Designing a nanobody against a Pseudomonadota nucleotidyltransferase domain protein

The target is a polymerase beta nucleotidyltransferase domain-containing protein from Pseudomonadota.

Target sequence: MSEQQLALIHNILATWLPAHEVRLFGSRARGTSKPYSDLDLVIMGETPTTLTTMGQLHEAFANSDLPWRVDLVDWASTSPDFRAHIANHSVQLPTPKTL

Starting nanobody: QVQLQESGGGLVQAGGSLRLSCAASGNTFGINDMGWYRQAPGKERELVASITIIGITNYADSVKGRFTISRDNAKNTVYLQMNSLKPEDTAVYYCAAGAGIIRLTGPLREEDFHYWGQGTQVTVSS

In silico complex, binder last:
């Protein structure tokens, strides 16, 4: 993923999820991703994300130039079994080098 | 461990209407996307309609304008209103639900659905 794409992702997340840590999971976190792999994000924290916020995230990503399907996991709303998988297989979202 | 129970199938004359219902029960925590698939004899299972947790719908071209998907999130129930039924709509209709992962963008795929109902027969006579 390019620096411009990463900066766009961070901009969207900062706008709609300013109080949450967001991590990568899935193939991009494992280092097994393909160029067309989904962008898999997990919203950390104990407060469930509202449907209103999910709608805003949908609109922001759908209107972006990002070429991948975007998937979201809400940690606060996730089953214990899936939480265990995410905890073992998620990584910090890289920070863009924008100055 | 989610159970999906379809109802509302049956025999109907061409031009008629049916309303399918599918209720999710059991551990429904984290149920997100829901949809309806159908399979006619000798054919591959195909998407009929899908609806995301935030209400974005998608329809097969063959049913657009005739079928309407809706959901009641409080009851974990999805509905399919089928109007202007044709003999070609004859199939077993399956309810499907996805859990854990929310598809924010892009099309829902069959692999995005983790739980499947037993199916309900819809037969449209000419």
């Amino acid at each position: 993923m390019s620096e411009q794409q990463l900066a766009l992702i961070h901009n969207i997340l900062a706008t709609w999820l300013p109080a949450h840590e967001v991590r990568l999971f899935g193939s991009r976190a494992r280092g097994t991703s393909k160029p067309y792999s989904d962008l898999d994000l997990v919203i950390m924290g104990e407060t469930p994300t509202t449907l209103t916020t999910m709608g805003q995230l949908h609109e922001a990503f759908a209107n972006s130039d990002l070429p991948w399907r975007v998937d979201l996991v809400d940690w606060a709303s996730t089953s214990p079994d899936f939480r265990a998988h995410i905890a073992n297989h998620s990584v910090q979202l890289p920070t863009p080098k924008t100055l | 461990q989610v159970q999906l129970q379809e109802s509302g199938g049956g025999l109907v004359q061409a031009g008629g209407s049916l309303r399918l219902s599918c209720a999710a029960s059991g551990n429904t925590f984290g149920i997100n996307d829901m949809g309806w698939y159908r399979q006619a004899p000798g054919k591959e299972r195909e998407l009929v309609a899908s609806i995301t947790i935030i209400g974005i719908t998608n329809y097969a071209d063959s049913v657009k304008g005739r079928f309407t998907i809706s959901r009641d999130n409080a009851k974990n129930t999805v509905y399919l209103q089928m109007n202007s039924l044709k003999p070609e709509d004859t199939a077993v209709y399956y309810c499907a639900a996805g859990a854990g992962i929310i598809r924010l963008t892009g099309p829902l795929r069959e692999e995005d659905f983790h739980y499947w109902g037993q199916g309900t027969q819809v037969t449209v006579s000419s």

All structures here are predicted, and the binding outcomes are computed from them rather than measured.

1. L104F+G106E edits the binder's CDR3. Leu104 sits against target His58, Phe61, Val70 and Leu72, while Gly106 only grazes target Arg69. The variant's predicted affinity sinks far below that of the starting design, which stays. No reliable binding pose emerges. Phenylalanine may fit the leucine's site poorly, though losing a flexible glycine could also hurt.

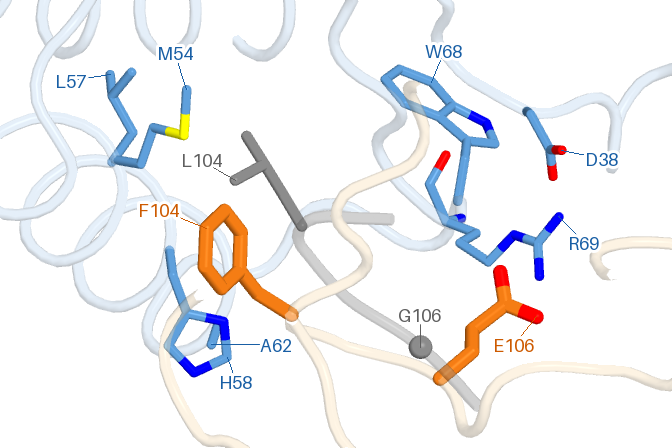
L104F+G106E overlaid on the earlier pose near target His58 and Arg69, with old side chains gray, new ones orange and target residues blue. The close-ups each come from a single predicted structure, whose polar contacts are dashed; the text counts only contacts that most of the models share.

2. G100P+T105R also edits CDR3. Gly100 brushes target Leu72, Val73 and Phe82; Thr105 touches target Phe61 and Ala62 and hydrogen-bonds to the Val70 backbone. Computed against the start, the outcome is negative for binding, and both edits are dropped. Pro100 meets target Thr78 and Phe82 and Arg105 bonds to the target backbone, but binder Ile101, Leu104 and Pro107 lose contacts. The loop may be accommodating rigidity and bulk at its neighbors' expense.

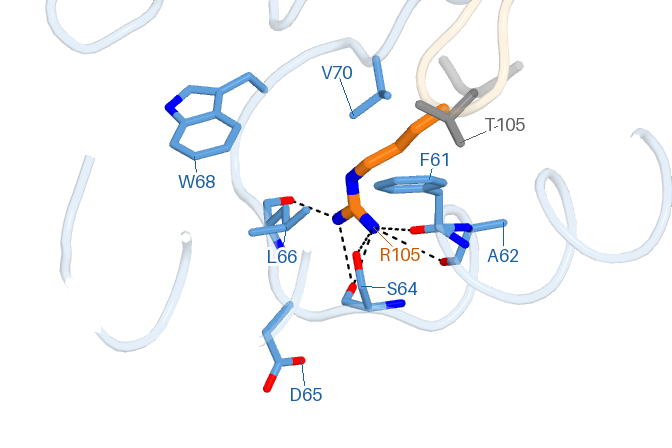
T105R beside target Phe61, Ala62, Ser64, Leu66 and Val70.

3. G100N+T105V replaces the same glycine near target Phe82 and threonine against target Phe61 and Ala62. The prediction: a better binder, which becomes the best design so far. Asn100 rests on target Thr78 and Phe82 and hydrogen-bonds to the Ser79 backbone. Val105 gives up the hydroxyl's bond but packs against target Val70 and keeps their backbone pairing. Filling the space at 100, adding nonpolar surface at 105, or both may help.

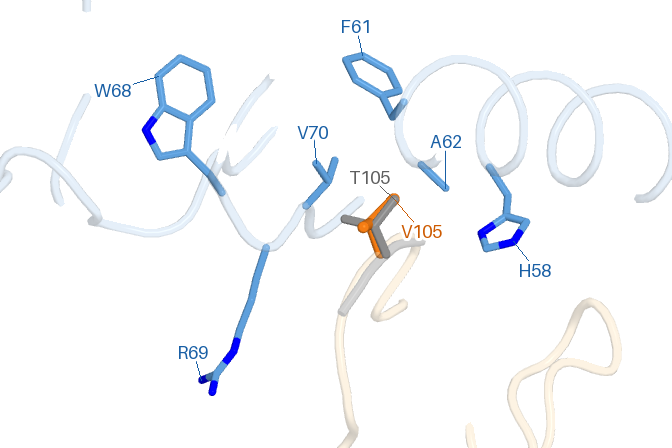
T105V beside target Phe61, Ala62 and Val70.

4. G30F+R103T changes CDR1 Gly30, which skims target Ser77, and CDR3 Arg103, which salt-bridges to target Asp38 and Asp71 but lies against Arg69. Predicted affinity rises above the best design so far, and both edits carry forward. Phe30 covers the target's Ser77 to Ser79 loop, and Thr103 hydrogen-bonds to target Arg69. Added packing or relief of charge repulsion may outweigh the lost salt bridges.

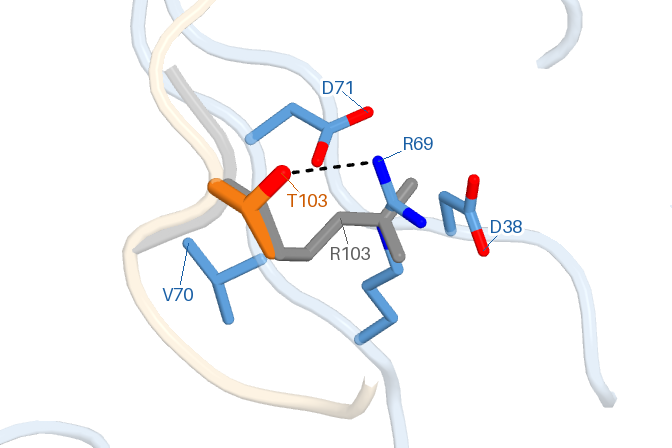
R103T near target Asp38, Arg69 and Asp71.

5. G55E+D112R alters CDR2 Gly55, which has no consistent target contact, and CDR3 Asp112, which pairs with target Arg69. The computed outcome is flat for binding, so the round 4 design stays. Glu55 finds no steady partner, and Arg112 salt-bridges to target Asp71 while lying near the positive Arg69. This may amount to an even trade.

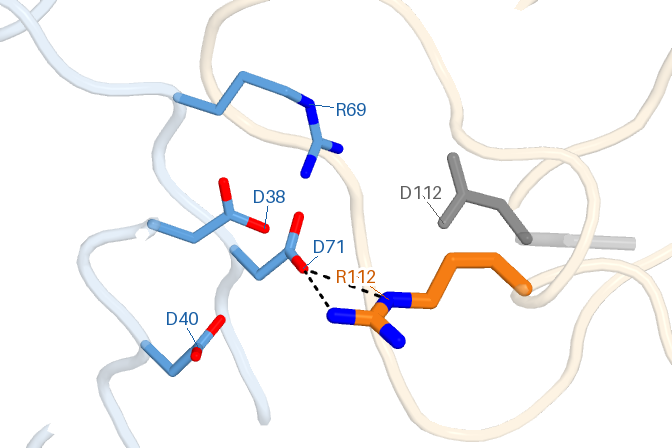
D112R among target Asp38, Asp40, Arg69 and Asp71.

6. I54N+L104H replaces CDR2 Ile54, which rests on target Met54 and His58, and Leu104, which lies among target Leu57, His58, Phe61 and Val70. The prediction: a much worse binder, which is discarded. The variant cannot be placed reliably on the target. Polar side chains plausibly suit this largely nonpolar helix face poorly, though either edit could be responsible.

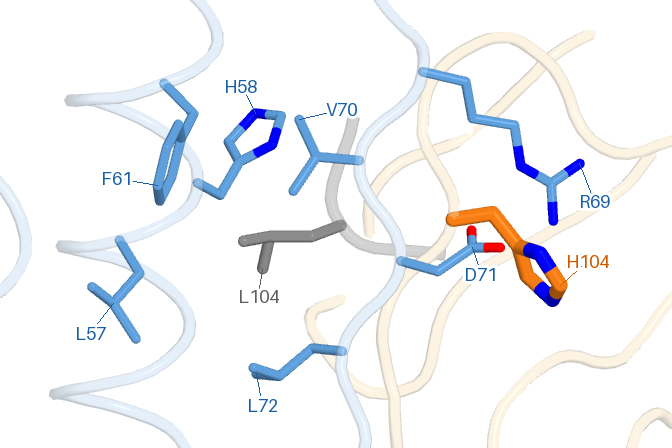
L104H overlaid on the earlier pose among target Leu57, His58, Phe61 and Val70.

7. N100P+T103R changes Asn100, which engages target Thr78, Ser79 and Phe82, and Thr103, which bonds to target Arg69. Modelled affinity falls below the best design so far, so neither edit stays. Pro100 retains only target Phe82, and Arg103 recovers its salt bridges along with its like-charged neighbor, target Arg69. Lost hydrogen bonds and renewed repulsion are both plausible costs.

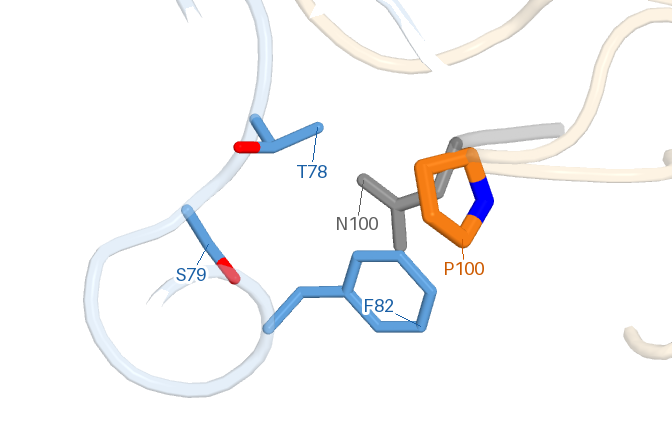
N100P beside target Thr78, Ser79 and Phe82.

8. P107L+R109N edits CDR3 Pro107, whose backbone bonds to target Arg69, and Arg109, which leans on that arginine and salt-bridges to target Asp38. The computed outcome is strongly negative for binding, and the pair is dropped. There is no dependable pose to inspect, but the proline may shape the loop while the salt bridge secures it.

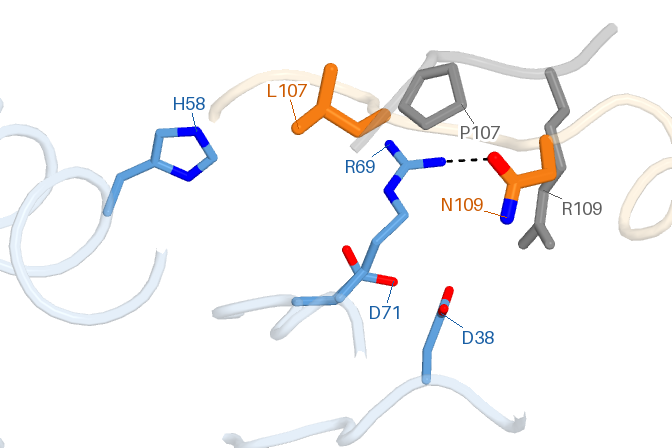
P107L+R109N with target Asp38, His58, Arg69 and Asp71.

9. F30Y+I102D changes Phe30, on target Ser77 to Ser79, and CDR3 Ile102, which touches target Met54 and Leu72 and pairs with the Leu72 backbone. The prediction: a far worse binder, so it is set aside. No trustworthy pose results. Burying a charge against nonpolar residues seems a likelier cause than the tyrosine's extra hydroxyl, but the edits are not separated.

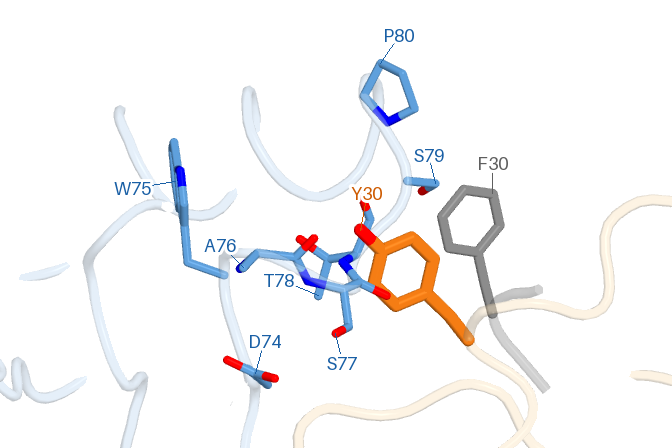
F30Y overlaid on the earlier pose beside target Ser77, Thr78 and Ser79.

10. L108I+D112R alters CDR3 Leu108, which grazes target Arg69, and Asp112, which salt-bridges to it. Predicted affinity climbs above the best design so far, and both edits carry forward. Ile108 still hardly touches the target, while Arg112 pairs with target Asp71. That bridge also forms in round 5 without a net gain, so contacts alone do not explain the result. Ile108 may favor a useful loop shape, or Glu55 may have masked a benefit.

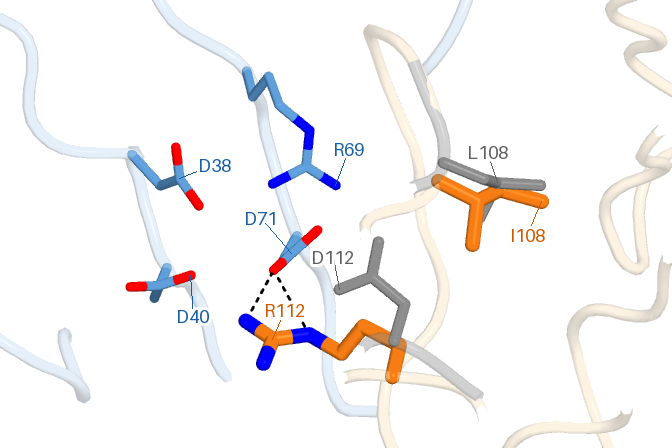
L108I+D112R near target Asp38, Asp40, Arg69 and Asp71.

11. L104I+P107Y replaces Leu104, nestled among target Leu57, His58, Phe61, Val70 and Leu72, and Pro107, which lies against target Arg69. Computed against the best design so far, the outcome is strongly negative for binding, and neither edit stays. The binder has no reliable placement. Even a shift in branching may upset the fit at 104, or the loop may need its proline, as round 8 also suggests.

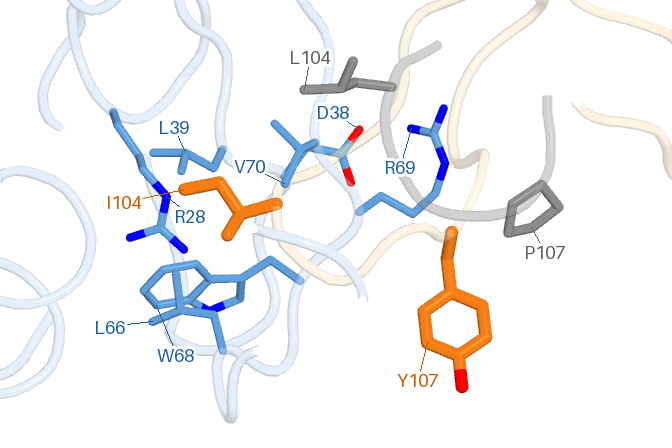
L104I+P107Y overlaid on the earlier pose near target Trp68, Arg69 and Val70.

12. F30G+I108P changes Phe30, covering target Ser77 to Ser79, and Ile108, just reaching target Arg69. The prediction: essentially no change in binding, so the round 10 design stays. Gly30 and Pro108 make only glancing contact, while binder Arg112 gains a salt bridge to target Asp40. The aromatic ring may contribute little, or changes elsewhere may compensate for it.

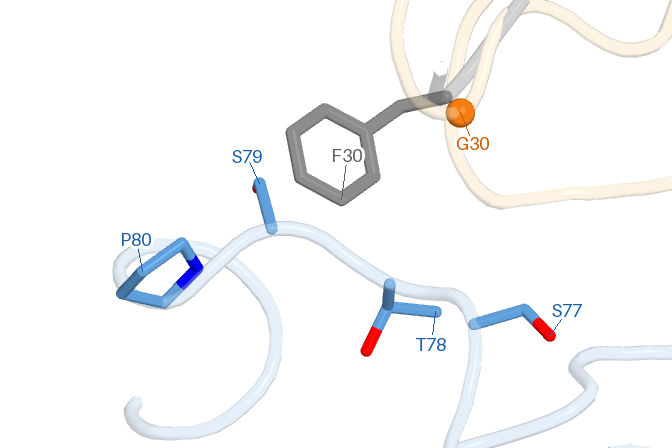
F30G beside target Ser77, Thr78, Ser79 and Pro80.

13. N100G+V105T reverts Asn100, which engages target Thr78, Ser79 and Phe82, and Val105, which touches target Phe61, Ala62 and Val70. Expected affinity drops below the best design so far, and the reversions are discarded. Gly100 loses the hydrogen bonds to target Ser79, and Thr105 trades packing on target Val70 for a hydrogen bond. This supports the round 3 pair without showing which member matters more.

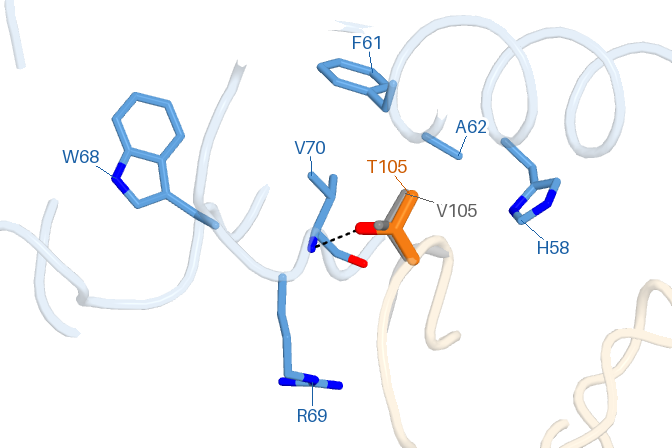
V105T beside target Phe61, Ala62 and Val70.

14. N100G+I108L reverts Asn100, bonded to target Ser79, and Ile108, at the edge of target Arg69. The computed outcome is negative for binding, so neither is kept. Leu108 is as peripheral as isoleucine, whereas Gly100 gives up the asparagine's packing and bonds, and binder Leu104 loses touch with target Leu72. The contacts make position 100 the likelier cause.

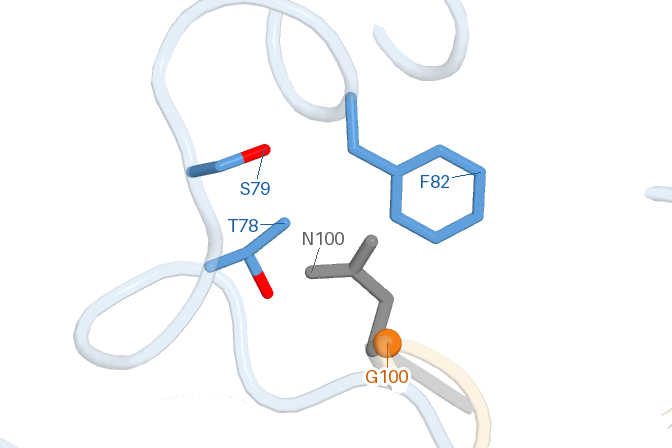
N100G beside target Thr78, Ser79 and Phe82.

15. N100G+R112D changes Asn100, against target Thr78, Ser79 and Phe82, and Arg112, paired with target Asp71. The prediction: a worse binder, also discarded. Gly100 again makes little contact, and Asp112 sits near the negative target Asp71. Repulsion may contribute, but losses with three different partner edits suggest that the asparagine matters.

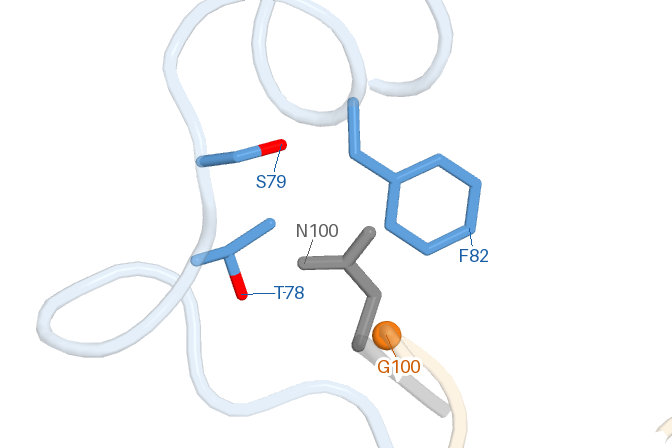
N100G with target Thr78, Ser79 and Phe82.

16. F30L+I102L replaces Phe30, on target Ser77 to Ser79, and Ile102, on target Met54 and Leu72. Predicted affinity stays level with the best design so far, which is retained. Leu30 still reaches target Thr78 and Ser79, and Leu102 reproduces the isoleucine's packing and backbone bond. Both sites appear to accept another nonpolar shape.

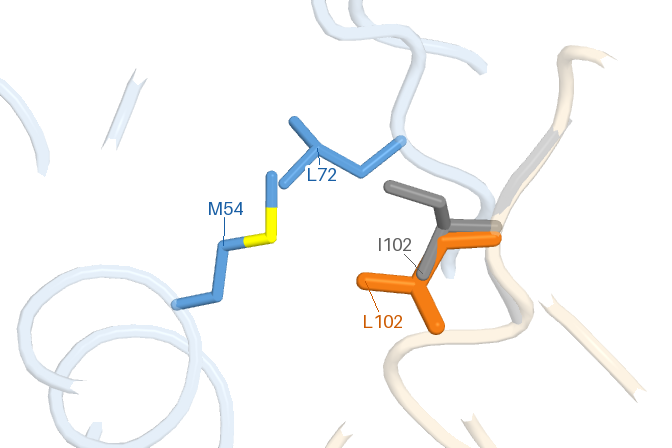
I102L beside target Met54 and Leu72.

17. N100P+V105S alters Asn100, bonded to target Ser79, and Val105, against target Phe61, Ala62 and Val70. The computed outcome is negative for binding, and the edits are dropped. Pro100 touches only target Phe82, while Ser105 holds target Val70 but loses Phe61 and Ala62. Proline lacks the hydrogen-bonding amide, and serine is probably too small and polar for this helix surface.

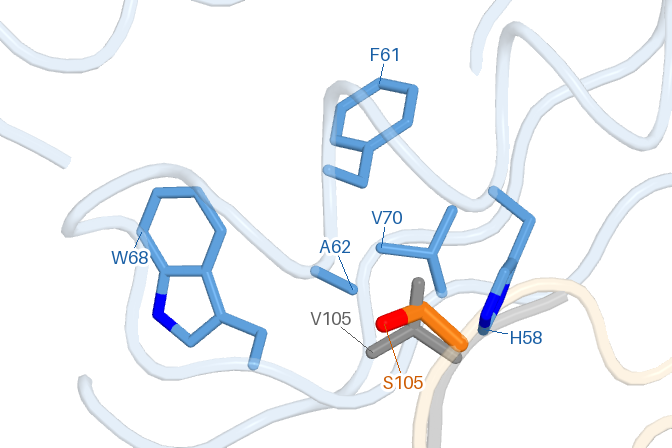
V105S near target Phe61, Ala62 and Val70.

18. I56V+T103R edits CDR2 Ile56, resting on target His58, and Thr103, now only brushing target Arg69, Val70 and Asp71. The prediction: a worse binder, so neither edit stays. Val56 keeps its contact, and Arg103 salt-bridges to target Asp38 and Asp71, but binder Pro107 and Arg109 each lose an interaction with target Arg69. As in round 7, arginine at 103 may disturb its neighbors more than its salt bridges repay.

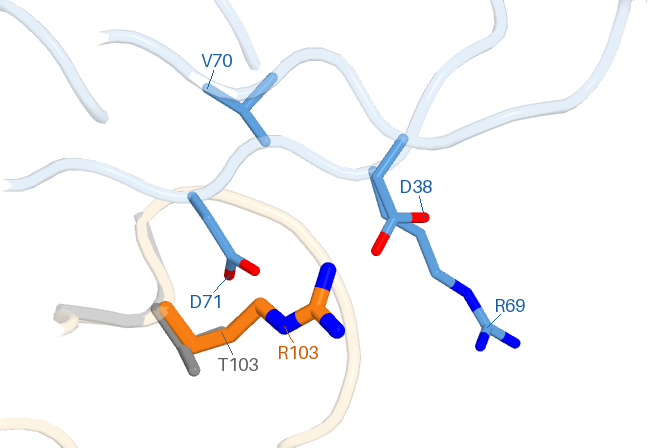
T103R among target Asp38, Arg69, Val70 and Asp71.

19. I54V+T103R changes binder Ile54, against target Met54 and His58, and Thr103, lightly touching target Arg69 to Asp71. Modelled affinity sinks far below the best design so far, and the variant is discarded. It has no dependable pose. The steeper loss than in round 18 suggests that shortening binder Ile54 costs more than shortening Ile56, at least alongside Arg103.

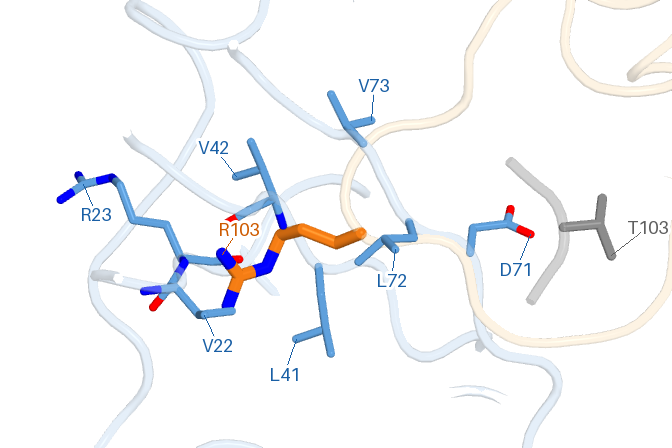
T103R overlaid on the earlier pose near target Asp71, Leu72 and Val73.

The best design overall comes from round 10. It carries G30F+G100N+R103T+T105V+L108I+D112R and is predicted to bind far better than the start, with a confidently modelled interface.

Final sequence: QVQLQESGGGLVQAGGSLRLSCAASGNTFFINDMGWYRQAPGKERELVASITIIGITNYADSVKGRFTISRDNAKNTVYLQMNSLKPEDTAVYYCAAGANIITLVGPIREERFHYWGQGTQVTVSS

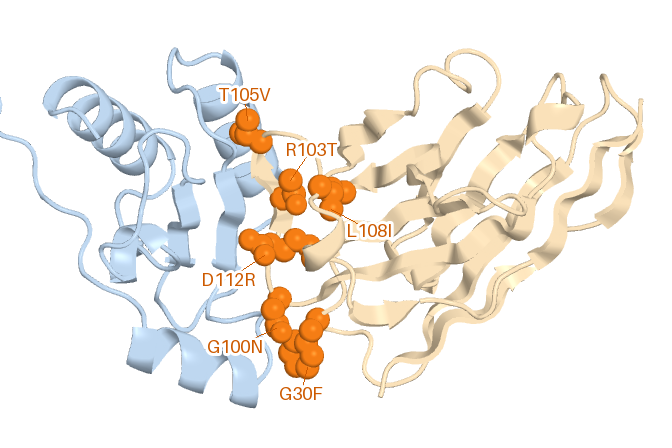
The final complex, with the target pale blue, the binder pale orange and side chains that differ from the start as orange spheres.

The predictions favor a CDR3 that pairs its backbone with the target strand at Val70 and Leu72 and lays nonpolar side chains against the helix running through Met54, His58 and Phe61. On the binder, that means isoleucine or leucine at 102, leucine at 104 and valine at 105, supported by Ile54 in CDR2. They also favor asparagine at 100, where it can touch target Thr78 and Phe82 and hydrogen-bond to Ser79.

Around the target's mixed charges at Asp38, Arg69 and Asp71, the favored binder has a compact threonine at 103, proline at 107, and arginines at 109 and 112 reaching the aspartates. Binder positions 30 and 108 appear more forgiving.

Because every edit comes paired, preferences at single positions remain inferences. With that limit, the predictions argue against replacing binder Leu104, putting a negative charge at 102, shrinking Ile54 or making it polar, using polar residues at 105, and giving up Asn100, Pro107 or Arg109. They also disfavor arginine at 103, despite the salt bridges it can form.